# Shaping an antibody against a bacterial transcription-repair coupling factor

Our target is a bacterial transcription-repair coupling factor, or possibly a single domain of it. The site is mostly helical, with polar and charged side chains beside a hydrophobic patch that reaches onto a strand. All structures and binding effects here are computed predictions, and experiments might disagree.

Here is the target: MFVHHVFFWLSNAGSAEDRAQLLEGLNSLKEIEEIRQLHIGVPADTNRPVIDSSYEFSLLMLFESKEAHDAYQVHPVHQEFVQKCSSLWSKVVIYDAVEA

And here is our starting antibody Fv: VH: EVQLVESGGGLVQPGGSLRLSCAASGFEFEFSPMNWVRQAPGKGLEWVGEISDILSSETTHYAESVKGRFTISRDDSKNSLYLQMNSLKTEDTAVYYCARIFFFFSYSKNSNANKDPWGQGTTVTVSS VL: DIVMTQTPLSLSVTPGQPASISCKSSQSLVDKNGFTLLNWVLQKPGQSPQRLIYEASKRASGVPDRFSGSGSGTDFTLKISRVEAEDVGVYYCMQLRELYTFGQGTKLEIK

Predicted complex (target, then binder):
């Protein structure tokens, strides 16, 4: 199991339109069959000092293997998402993980 | 504003090597696919190769005429694109442009997000 | 390999008159998502190329509305409704469906 977890920050914080467009783009990734499981989230209502809730969206994806993740990375739907949406965000942070 | 500035062109003998650079500014370089395109004297445009954005694994593709001799790389921390040219031939003589070429229109209302910048070009002459 | 064929290769036009450039691809430029992956690019004398049209028919930012693109599948046309002196240069069609391929170019000159 390969975990690919991506966090996004908007370029124009507080823009409801940019937020809606990025969310639309994130939802378009659901049609990519290499993704075993996908979750789109927002910061939870938690506020301990160790918690970073400064991001706009959390995109969590599970893949069967690194090979499935690599196929996702070059998938035409994913490339469309990046080209349409990348100017909406100012920062992206990625955590990739495999089984211990 | 959106700019692409090529450098590193010059005169080189056949079989030699040269490294071109392209400095990018005014857009989110690391999330942009980048291309090299060349134009031989008095000829049309010829695509040389591409490198995808960081989210698309920075995969590279090359025209058959340069495959195995040219290598495209990027350094997103420096907003820089590179073209390493080895085993140069006289037919590689051209003006080399770096370009951001999009397949799709960006959703962003930022006027720079939908510009299709090309640099001014840098001249490579391969001559005995 | 997708071959792009432009006609004519050279065009001489009186200012104010229309111009039309044809581009044909050896295979369809429509991808599996329904996008037509064809651009038109203009290179003015002594300048770097600039995009005029993307997705076969959509004008790039700042491009005058006298430029229009049309076509489907394998046959594409760029039209200039009234040619102006500043339109001089070489026009390329460019496919983006399978790597990138340019047409041969069409040189536009003013009579």
């Amino acid at each position: 199991m390969f975990v690919h977890h991506v966090f996004f920050w908007l370029s124009n914080a507080g823009s409801a339109e940019d937020r809606a467009q990025l969310l639309e783009g994130l939802n378009s990734l659901k049609e990519i069959e290499e993704i075993r499981q996908l979750h789109i989230g927002v910061p939870a209502d938690t506020n301990r000092p160790v918690i970073d809730s400064s991001y706009e969206f959390s995109l969590l994806m599970l893949f069967e293997s690194k090979e499935a993740h690599d196929a996702y990375q070059v998938h035409p739907v994913h490339q469309e998402f990046v080209q349409k949406c990348s100017s909406l965000w100012s920062k992206v942070v990625i955590y990739d993980a495999v089984e211990a | 504003e959106v700019q692409l500035v090529e450098s590193g062109g010059g005169l080189v003998q056949p079989g030699g090597s040269l490294r071109l650079s392209c400095a990018a500014s005014g857009f989110e370089f690391e999330f942009s696919p980048m291309n090299w395109v060349r134009q031989a004297p008095g000829k049309g445009l010829e695509w040389v190769g591409e490198i995808s954005d960081i989210l698309s694994s920075e995969t590279t593709h090359y025209a058959e005429s340069v495959k195995g001799r040219f290598t495209i790389s990027r350094d997103d921390s420096k907003n820089s694109l590179y073209l390493q040219m080895n085993s140069l031939k006289t037919e590689d003589t051209a003006v080399y442009y770096c370009a951001r070429i999009f397949f799709f229109f960006s959703y962003s209302k930022n006027s720079n997000a939908n510009k299709d910048p090309w640099g001014q070009g840098t001249t490579v002459t391969v001559s005995s | 390999d997708i071959v792009m064929t432009q006609t004519p290769l050279s065009l001489s036009v009186t200012p104010g008159q229309p111009a039309s450039i044809s581009c044909k691809s050896s295979q369809s430029l429509v991808d599996k998502n329904g996008f037509t992956l064809l651009n038109w690019v203009l290179q003015k004398p002594g300048q770097s190329p600039q995009r005029l049209i993307y997705e076969a028919s959509k004008r790039a930012s700042g491009v005058p509305d006298r430029f229009s693109g049309s076509g489907s599948g394998t046959d594409f046309t760029l039209k200039i409704s009234r040619v102006e002196a500043e339109d001089v240069g070489v026009y390329y069609c460019m496919q983006l469906r399978e790597l990138y391929t340019f047409g041969q170019g069409t040189k536009l000159e003013i009579k």

Numbering runs sequentially along each chain. Antibody residues are labelled heavy or light, and the rest belong to the target.

At the start, heavy F31 in CDR-H1 rests on target S86, W89 and V92. CDR-H2 meets Q73, V82 and W89, CDR-H3 follows the helix around Q83 and K84, and light F35 lies against E80.

## Trial 1: Heavy E28L and F105Q

Heavy E28, in CDR-H1, has no lasting contact with the target, while heavy F105, in CDR-H3, only grazes K84. With leucine and glutamine in their places, predicted affinity increases, and both mutations carry forward.

Heavy L28 brushes S86, S87 and W89, and heavy Q105 still grazes K84. Nearby, heavy S106 gains a hydrogen bond to the K84 backbone and heavy Y107 gains one to E24, though heavy S57 loses its bond to Q73. CDR-H3 may be settling more favorably, but we cannot credit either mutation alone.

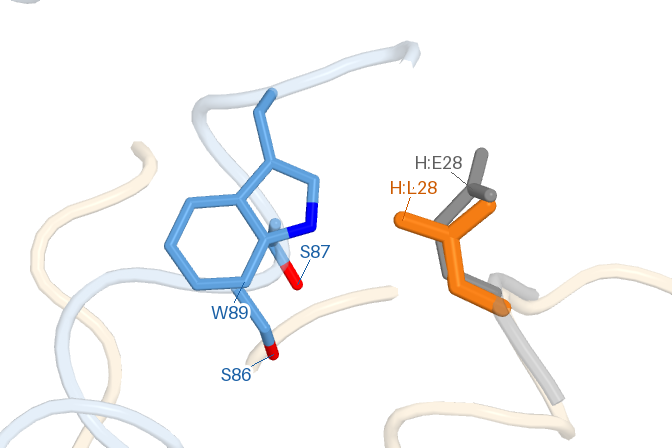
Heavy E28L beside target S86, S87 and W89, with the old side chain gray, the new one orange and the target residues blue. In every panel, a dashed line is a polar contact in that particular model; the text goes by what most predictions agree on, which may be fewer bonds.

## Trial 2: Heavy L28Q and light N33Y

Now that lightly engaged leucine becomes glutamine, and light N33, which skims H75, P76 and V77 from CDR-L1, becomes tyrosine. Computed binding goes up, so we keep both.

Heavy Q28 hydrogen-bonds to the backbone of S86, S87 and W89. Light Y33 lies against H75, P76 and V77 and hydrogen-bonds to H75. Heavy S57 regains its bond to Q73, while heavy S108 slips off S87. Either mutation could contribute, since an amide suits exposed backbone and a ring covers surface that asparagine hardly reaches.

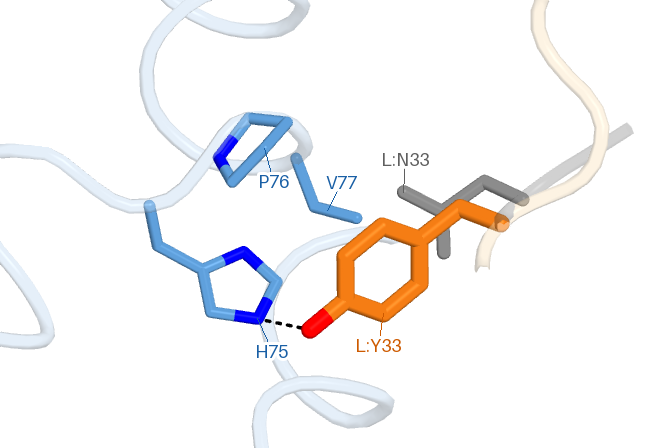
Light N33Y with target H75, P76 and V77.

## Trial 3: Heavy L55F and S57N

In CDR-H2, heavy L55 nestles against V82 and W89, and its backbone hydrogen-bonds to Q73. Heavy S57 also bonds to Q73. With phenylalanine and asparagine there, predicted affinity is far lower than for the best design so far, and we keep neither.

Heavy F55 retains leucine's contacts and adds H78, V92 and I94. However, heavy N57 loses Q73 and heavy Y107 leaves L88. Touching more residues evidently need not mean fitting better.

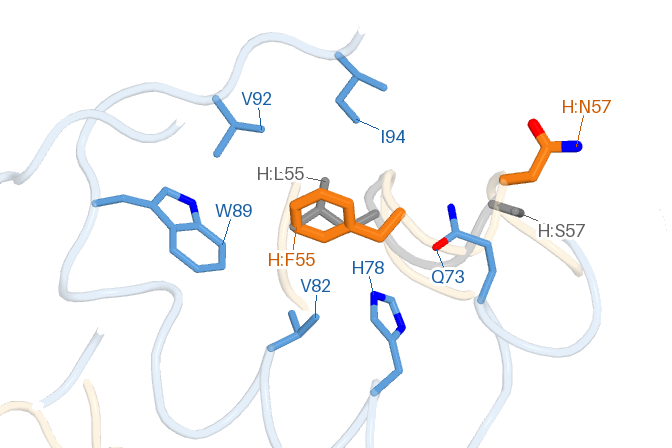
Heavy L55F and S57N with target Q73, H78, V82, W89, V92 and I94.

## Trial 4: Heavy Y107K

Heavy Y107, in CDR-H3, lies across Q21, K84, C85 and L88 and shares a backbone-to-backbone hydrogen bond with K84. Lysine here is predicted to be harmless but no real gain, so tyrosine stays.

Heavy K107 keeps the backbone bond and the packing, except against L88, and adds a hydrogen bond to Q21 and a salt bridge to E24. Heavy S108 returns to S87 as heavy S106 loses its bond there. Lysine's long chain and charged tip probably make up for the ring.

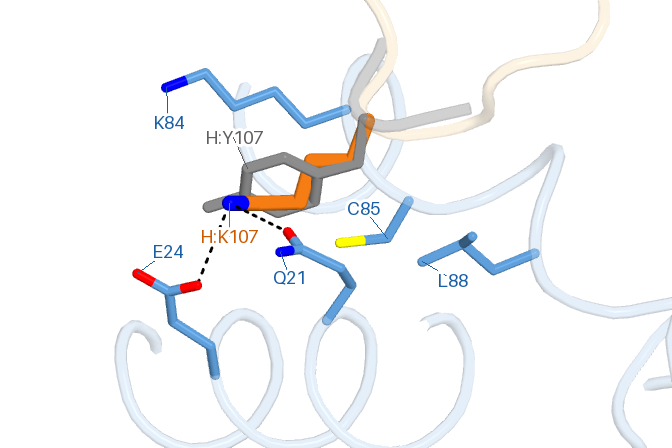
Heavy Y107K with target Q21, E24, K84, C85 and L88.

## Trial 5: Heavy S57G

Next we remove the side chain of heavy S57, a hydrogen-bonding partner of Q73. The mutation is predicted to be helpful and joins the best design so far.

Heavy G57 makes only glancing contact with Q73, so the contacts do not explain the gain. Perhaps glycine lets CDR-H2 adopt a less strained backbone shape.

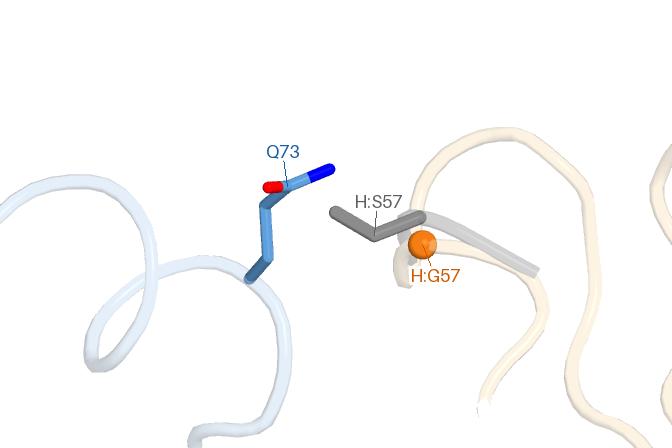
Heavy S57G beside target Q73.

## Trial 6: Heavy F104L

Heavy F104, in CDR-H3, covers E80, Q83 and K84, with its backbone hydrogen-bonded to Q83. When it becomes leucine, predicted affinity decreases, and phenylalanine stays.

Heavy L104 still meets E80 and K84 but loses both the packing and the bond at Q83. Hydrophobicity alone seems insufficient: the broad ring may be what seats this stretch of loop on the helix.

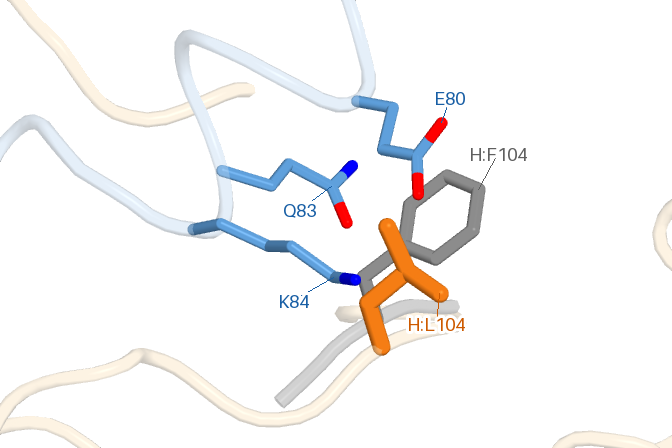
Heavy F104L with target E80, Q83 and K84.

## Trial 7: Heavy F103H and F104D

This time aspartate replaces that ring, and histidine replaces heavy F103, whose backbone also bonds to Q83. Computed binding goes down, and the pair is dropped.

Heavy H103 keeps its backbone bond and adds a hydrogen bond to E80. Heavy D104 forms a salt bridge with K84, but it sits near the negative E80 and loses Q83. Repulsion and the missing ring plausibly outweigh the new polar contacts, though histidine's share is unknown.

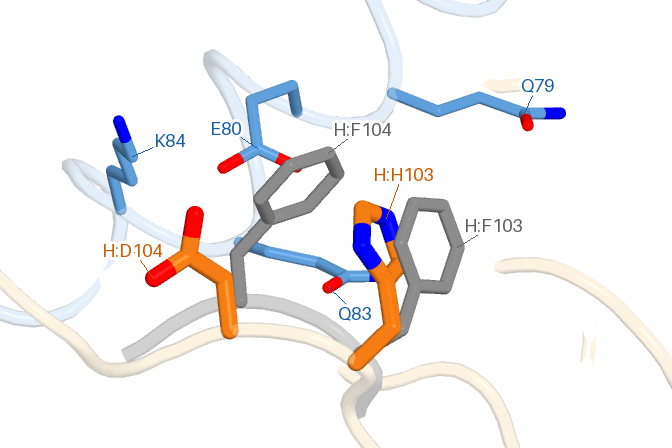
Heavy F103H and F104D with target Q79, E80, Q83 and K84.

## Trial 8: Heavy Q28N and Y107P

We shorten heavy Q28, which bonds to the backbone of S86, S87 and W89, and put proline in place of heavy Y107, which bonds to E24 and the K84 backbone. The combination is predicted to be very harmful and is set aside.

Heavy N28 no longer bonds to S87. Heavy P107 touches Q21 and K84 and makes a backbone bond to Q21, but loses C85, L88 and the tyrosine's hydrogen bonds. Proline has no backbone NH to donate, a likely cost that lysine avoids, although the shorter amide may matter too.

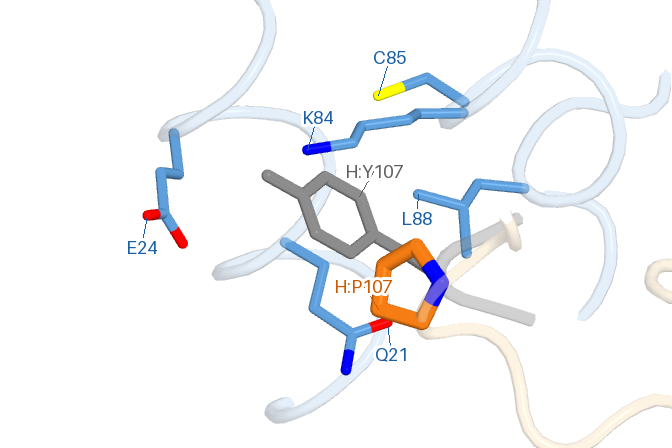
Heavy Y107P with target Q21, E24, K84, C85 and L88.

## Trial 9: Heavy L55F

Here phenylalanine alone replaces the leucine on V82 and W89, now with heavy G57 nearby. Predicted affinity decreases sharply, so leucine remains.

The ring extends to V92 and I94, and the backbone bond to Q73 disappears. That bond survives in trial 3, so its loss cannot be the whole story. More likely, the larger, flatter side chain fits this patch poorly.

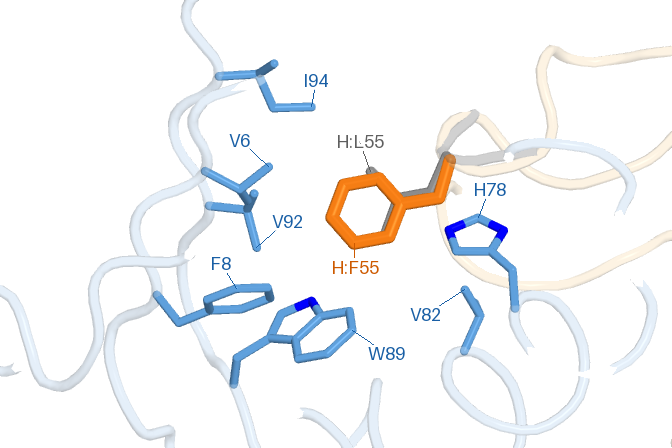
Heavy L55F with target V6, F8, H78, V82, W89, V92 and I94.

## Trial 10: Heavy D53W and S108D

Heavy D53, in CDR-H2, just reaches V82, and heavy S108, in CDR-H3, skims K84, S87 and L88. With tryptophan and aspartate substituted, computed binding goes down steeply, and neither carries forward.

The complex has no reliable predicted arrangement, so we cannot describe new contacts. Added bulk or altered charge could be responsible, but that is conjecture.

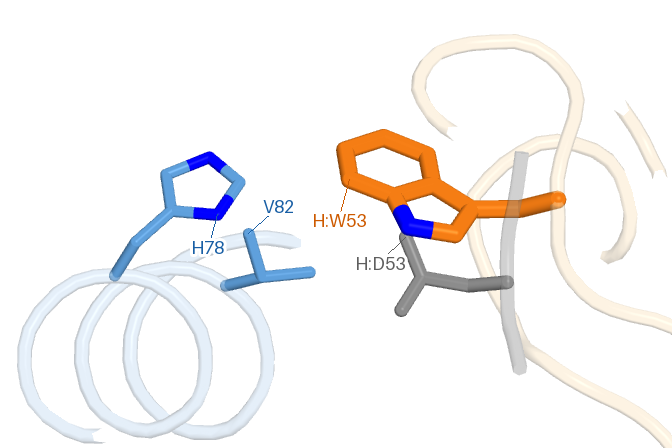
Heavy D53W with target H78 and V82.

## Trial 11: Heavy L55Y

We return to heavy L55, seated on V82 and W89 and bonded to Q73, and try tyrosine. Predicted affinity is much lower, leaving the best design so far unchanged.

Heavy Y55 trades those contacts for packing against I94, while heavy F31 picks up V82. A bulky ring with a polar tip appears unable to occupy leucine's hydrophobic seat.

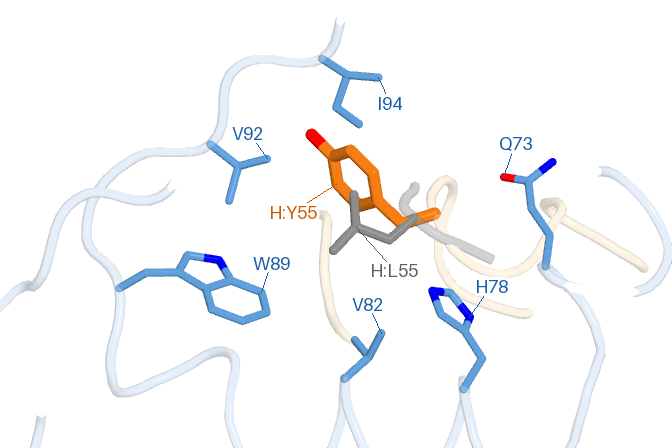
Heavy L55Y with target Q73, H78, V82, W89, V92 and I94.

## Trial 12: Heavy Q28K and Y107K

Lysines now replace heavy Q28, on the target backbone around S87, and heavy Y107, across Q21, K84, C85 and L88. The pair is predicted to be harmful, and we leave it behind.

Heavy K107 makes the same contacts as in trial 4, and heavy S106 again loses S87. Heavy K28 touches S87 and hydrogen-bonds to S11, but gives up glutamine's bonds to the backbone. Since heavy Y107K alone is about neutral in a similar design, suspicion falls on heavy Q28K.

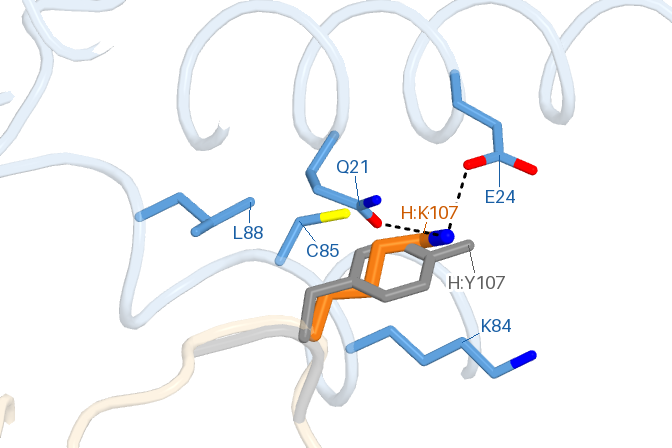
Heavy Y107K among target Q21, E24, K84, C85 and L88.

## Trial 13: Heavy L55F and F102Y

We combine phenylalanine at the V82 and W89 patch with an added hydroxyl on heavy F102, which leans on Q83 from CDR-H3. Predicted affinity is far lower, and both mutations are discarded.

Heavy Y102 still leans on Q83. Heavy F55 spreads over F8, V82, W89, V92 and I94 without the Q73 bond. Given trial 9, heavy L55F could account for the drop, so we learn little about the tyrosine.

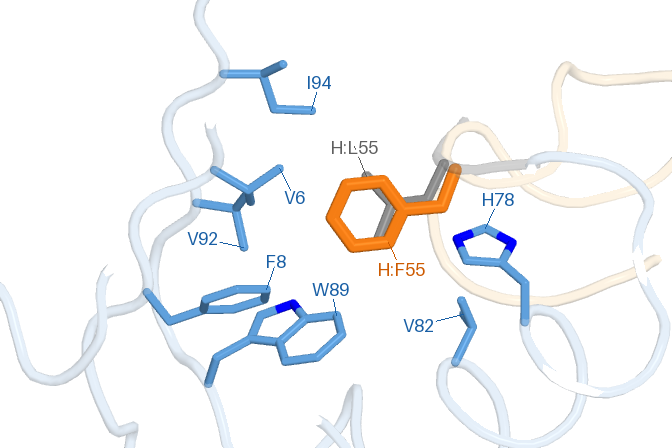
Heavy L55F among target V6, F8, H78, V82, W89, V92 and I94.

## Trial 14: Heavy F103A and light L37Y

Heavy F103 holds Q83 through its backbone, while light L37, in CDR-L1, has no consistent target contact. We shrink the first to alanine and enlarge the second to tyrosine. Predicted affinity increases, and both enter the best design so far.

Heavy A103 keeps the backbone bond, and light Y37 brushes P76 and Q79. Heavy F104 gains packing on Q79 and light F35 on V77, although light K58 comes near the similarly charged K84. Redistributing bulk may let the loops settle closer, but the two mutations' effects cannot be separated.

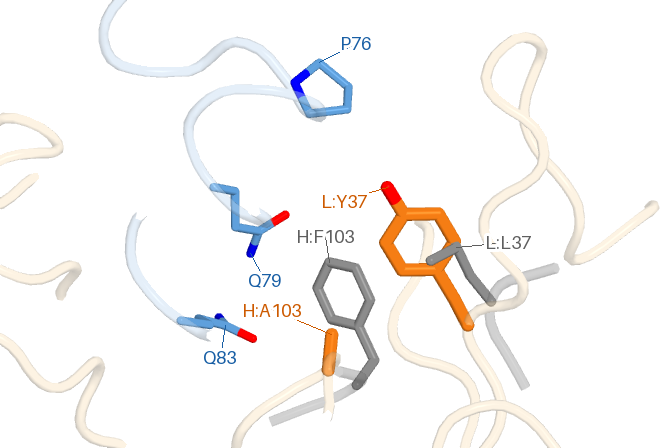
Heavy F103A and light L37Y with target P76, Q79 and Q83.

## Trial 15: Heavy L55M and F104N

Methionine replaces heavy L55 on V82 and W89, and asparagine replaces heavy F104, now spanning Q79, E80, Q83 and K84. Computed binding goes down a long way, so we retain neither.

Heavy M55 adds F8 but loses the Q73 bond. Heavy N104 shifts to hydrogen-bond with Q79 and the P76 backbone. Although heavy Q105 now meets Q83, heavy A103 loses its bond there, and heavy S106 loses its bonds to K84 and S87. Both loops seem disturbed.

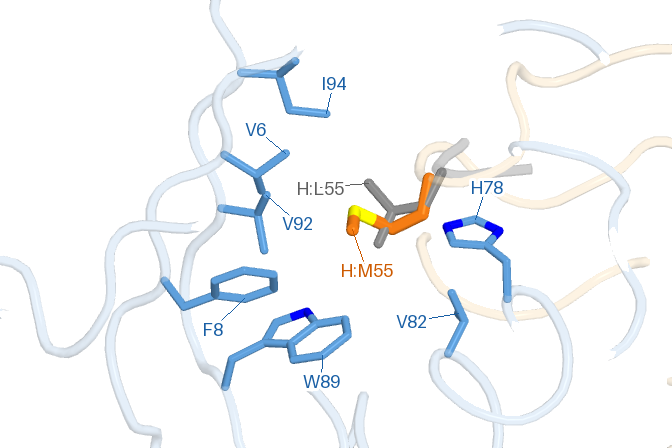
Heavy L55M with target V6, F8, H78, V82, W89, V92 and I94.

## Trial 16: Heavy L55T and S56Y

Threonine takes leucine's place on V82 and W89, while tyrosine replaces neighboring heavy S56, which lightly touches Q73, V74, H78 and V82. Together they are predicted to be strongly harmful and are not kept.

Heavy T55 only grazes Q73, H78 and V82. Heavy Y56 presses against Q73, H78 and Q79, bonding to H78 and the Q79 backbone, and heavy K109 gains packing on E17. These additions apparently cannot replace leucine's fit, or the tyrosine may itself displace the loop.

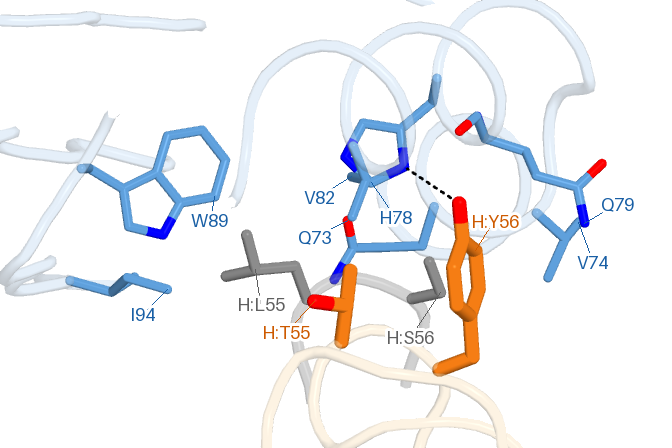
Heavy L55T and S56Y with target Q73, V74, H78, Q79, V82, W89 and I94.

## The overall best design and what the target wants

The design from trial 14 ranks best, with far higher predicted affinity than the start. It carries heavy E28Q, S57G, F103A and F105Q, plus light N33Y and L37Y.

Here is its sequence: VH: EVQLVESGGGLVQPGGSLRLSCAASGFQFEFSPMNWVRQAPGKGLEWVGEISDILSGETTHYAESVKGRFTISRDDSKNSLYLQMNSLKTEDTAVYYCARIFAFQSYSKNSNANKDPWGQGTTVTVSS VL: DIVMTQTPLSLSVTPGQPASISCKSSQSLVDKYGFTYLNWVLQKPGQSPQRLIYEASKRASGVPDRFSGSGSGTDFTLKISRVEAEDVGVYYCMQLRELYTFGQGTKLEIK

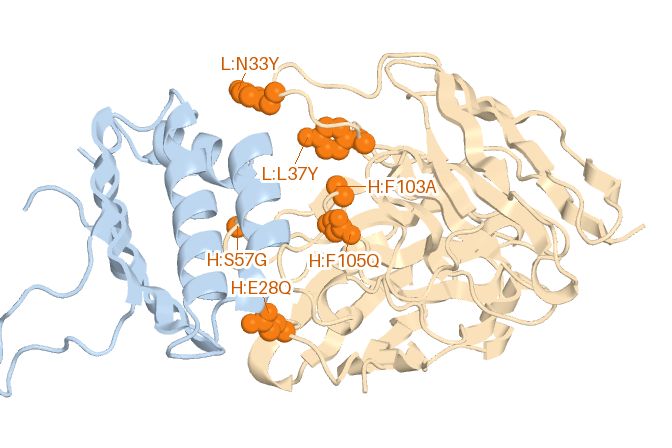
The final complex, with the target pale blue, the antibody pale orange and side chains that differ from the start as orange spheres.

So what do the predictions favor? On the hydrophobic patch around target V82 and W89, they favor leucine at heavy 55, with heavy F31 alongside and glycine at heavy 57. Along the helix, they favor phenylalanine at heavy 104 and a CDR-H3 backbone that hydrogen-bonds to Q83 and K84. Heavy 107 accepts tyrosine or lysine, both offering packing and a polar tip, while heavy 103 can be small, at least with light Y37. At the edges, the favored pairing is glutamine at heavy 28, on exposed target backbone, and tyrosine at light 33, over H75 to V77.

The predictions argue most strongly against aromatic rings at heavy 55, and methionine or threonine there also fares poorly in the pairs tried. They discourage removing the ring at heavy 104 and, with less certainty about the cause, proline at heavy 107, asparagine or lysine at heavy 28, and heavy D53W with S108D. Above all, they favor preserving side-chain fit and backbone hydrogen bonds over simply touching more of the target.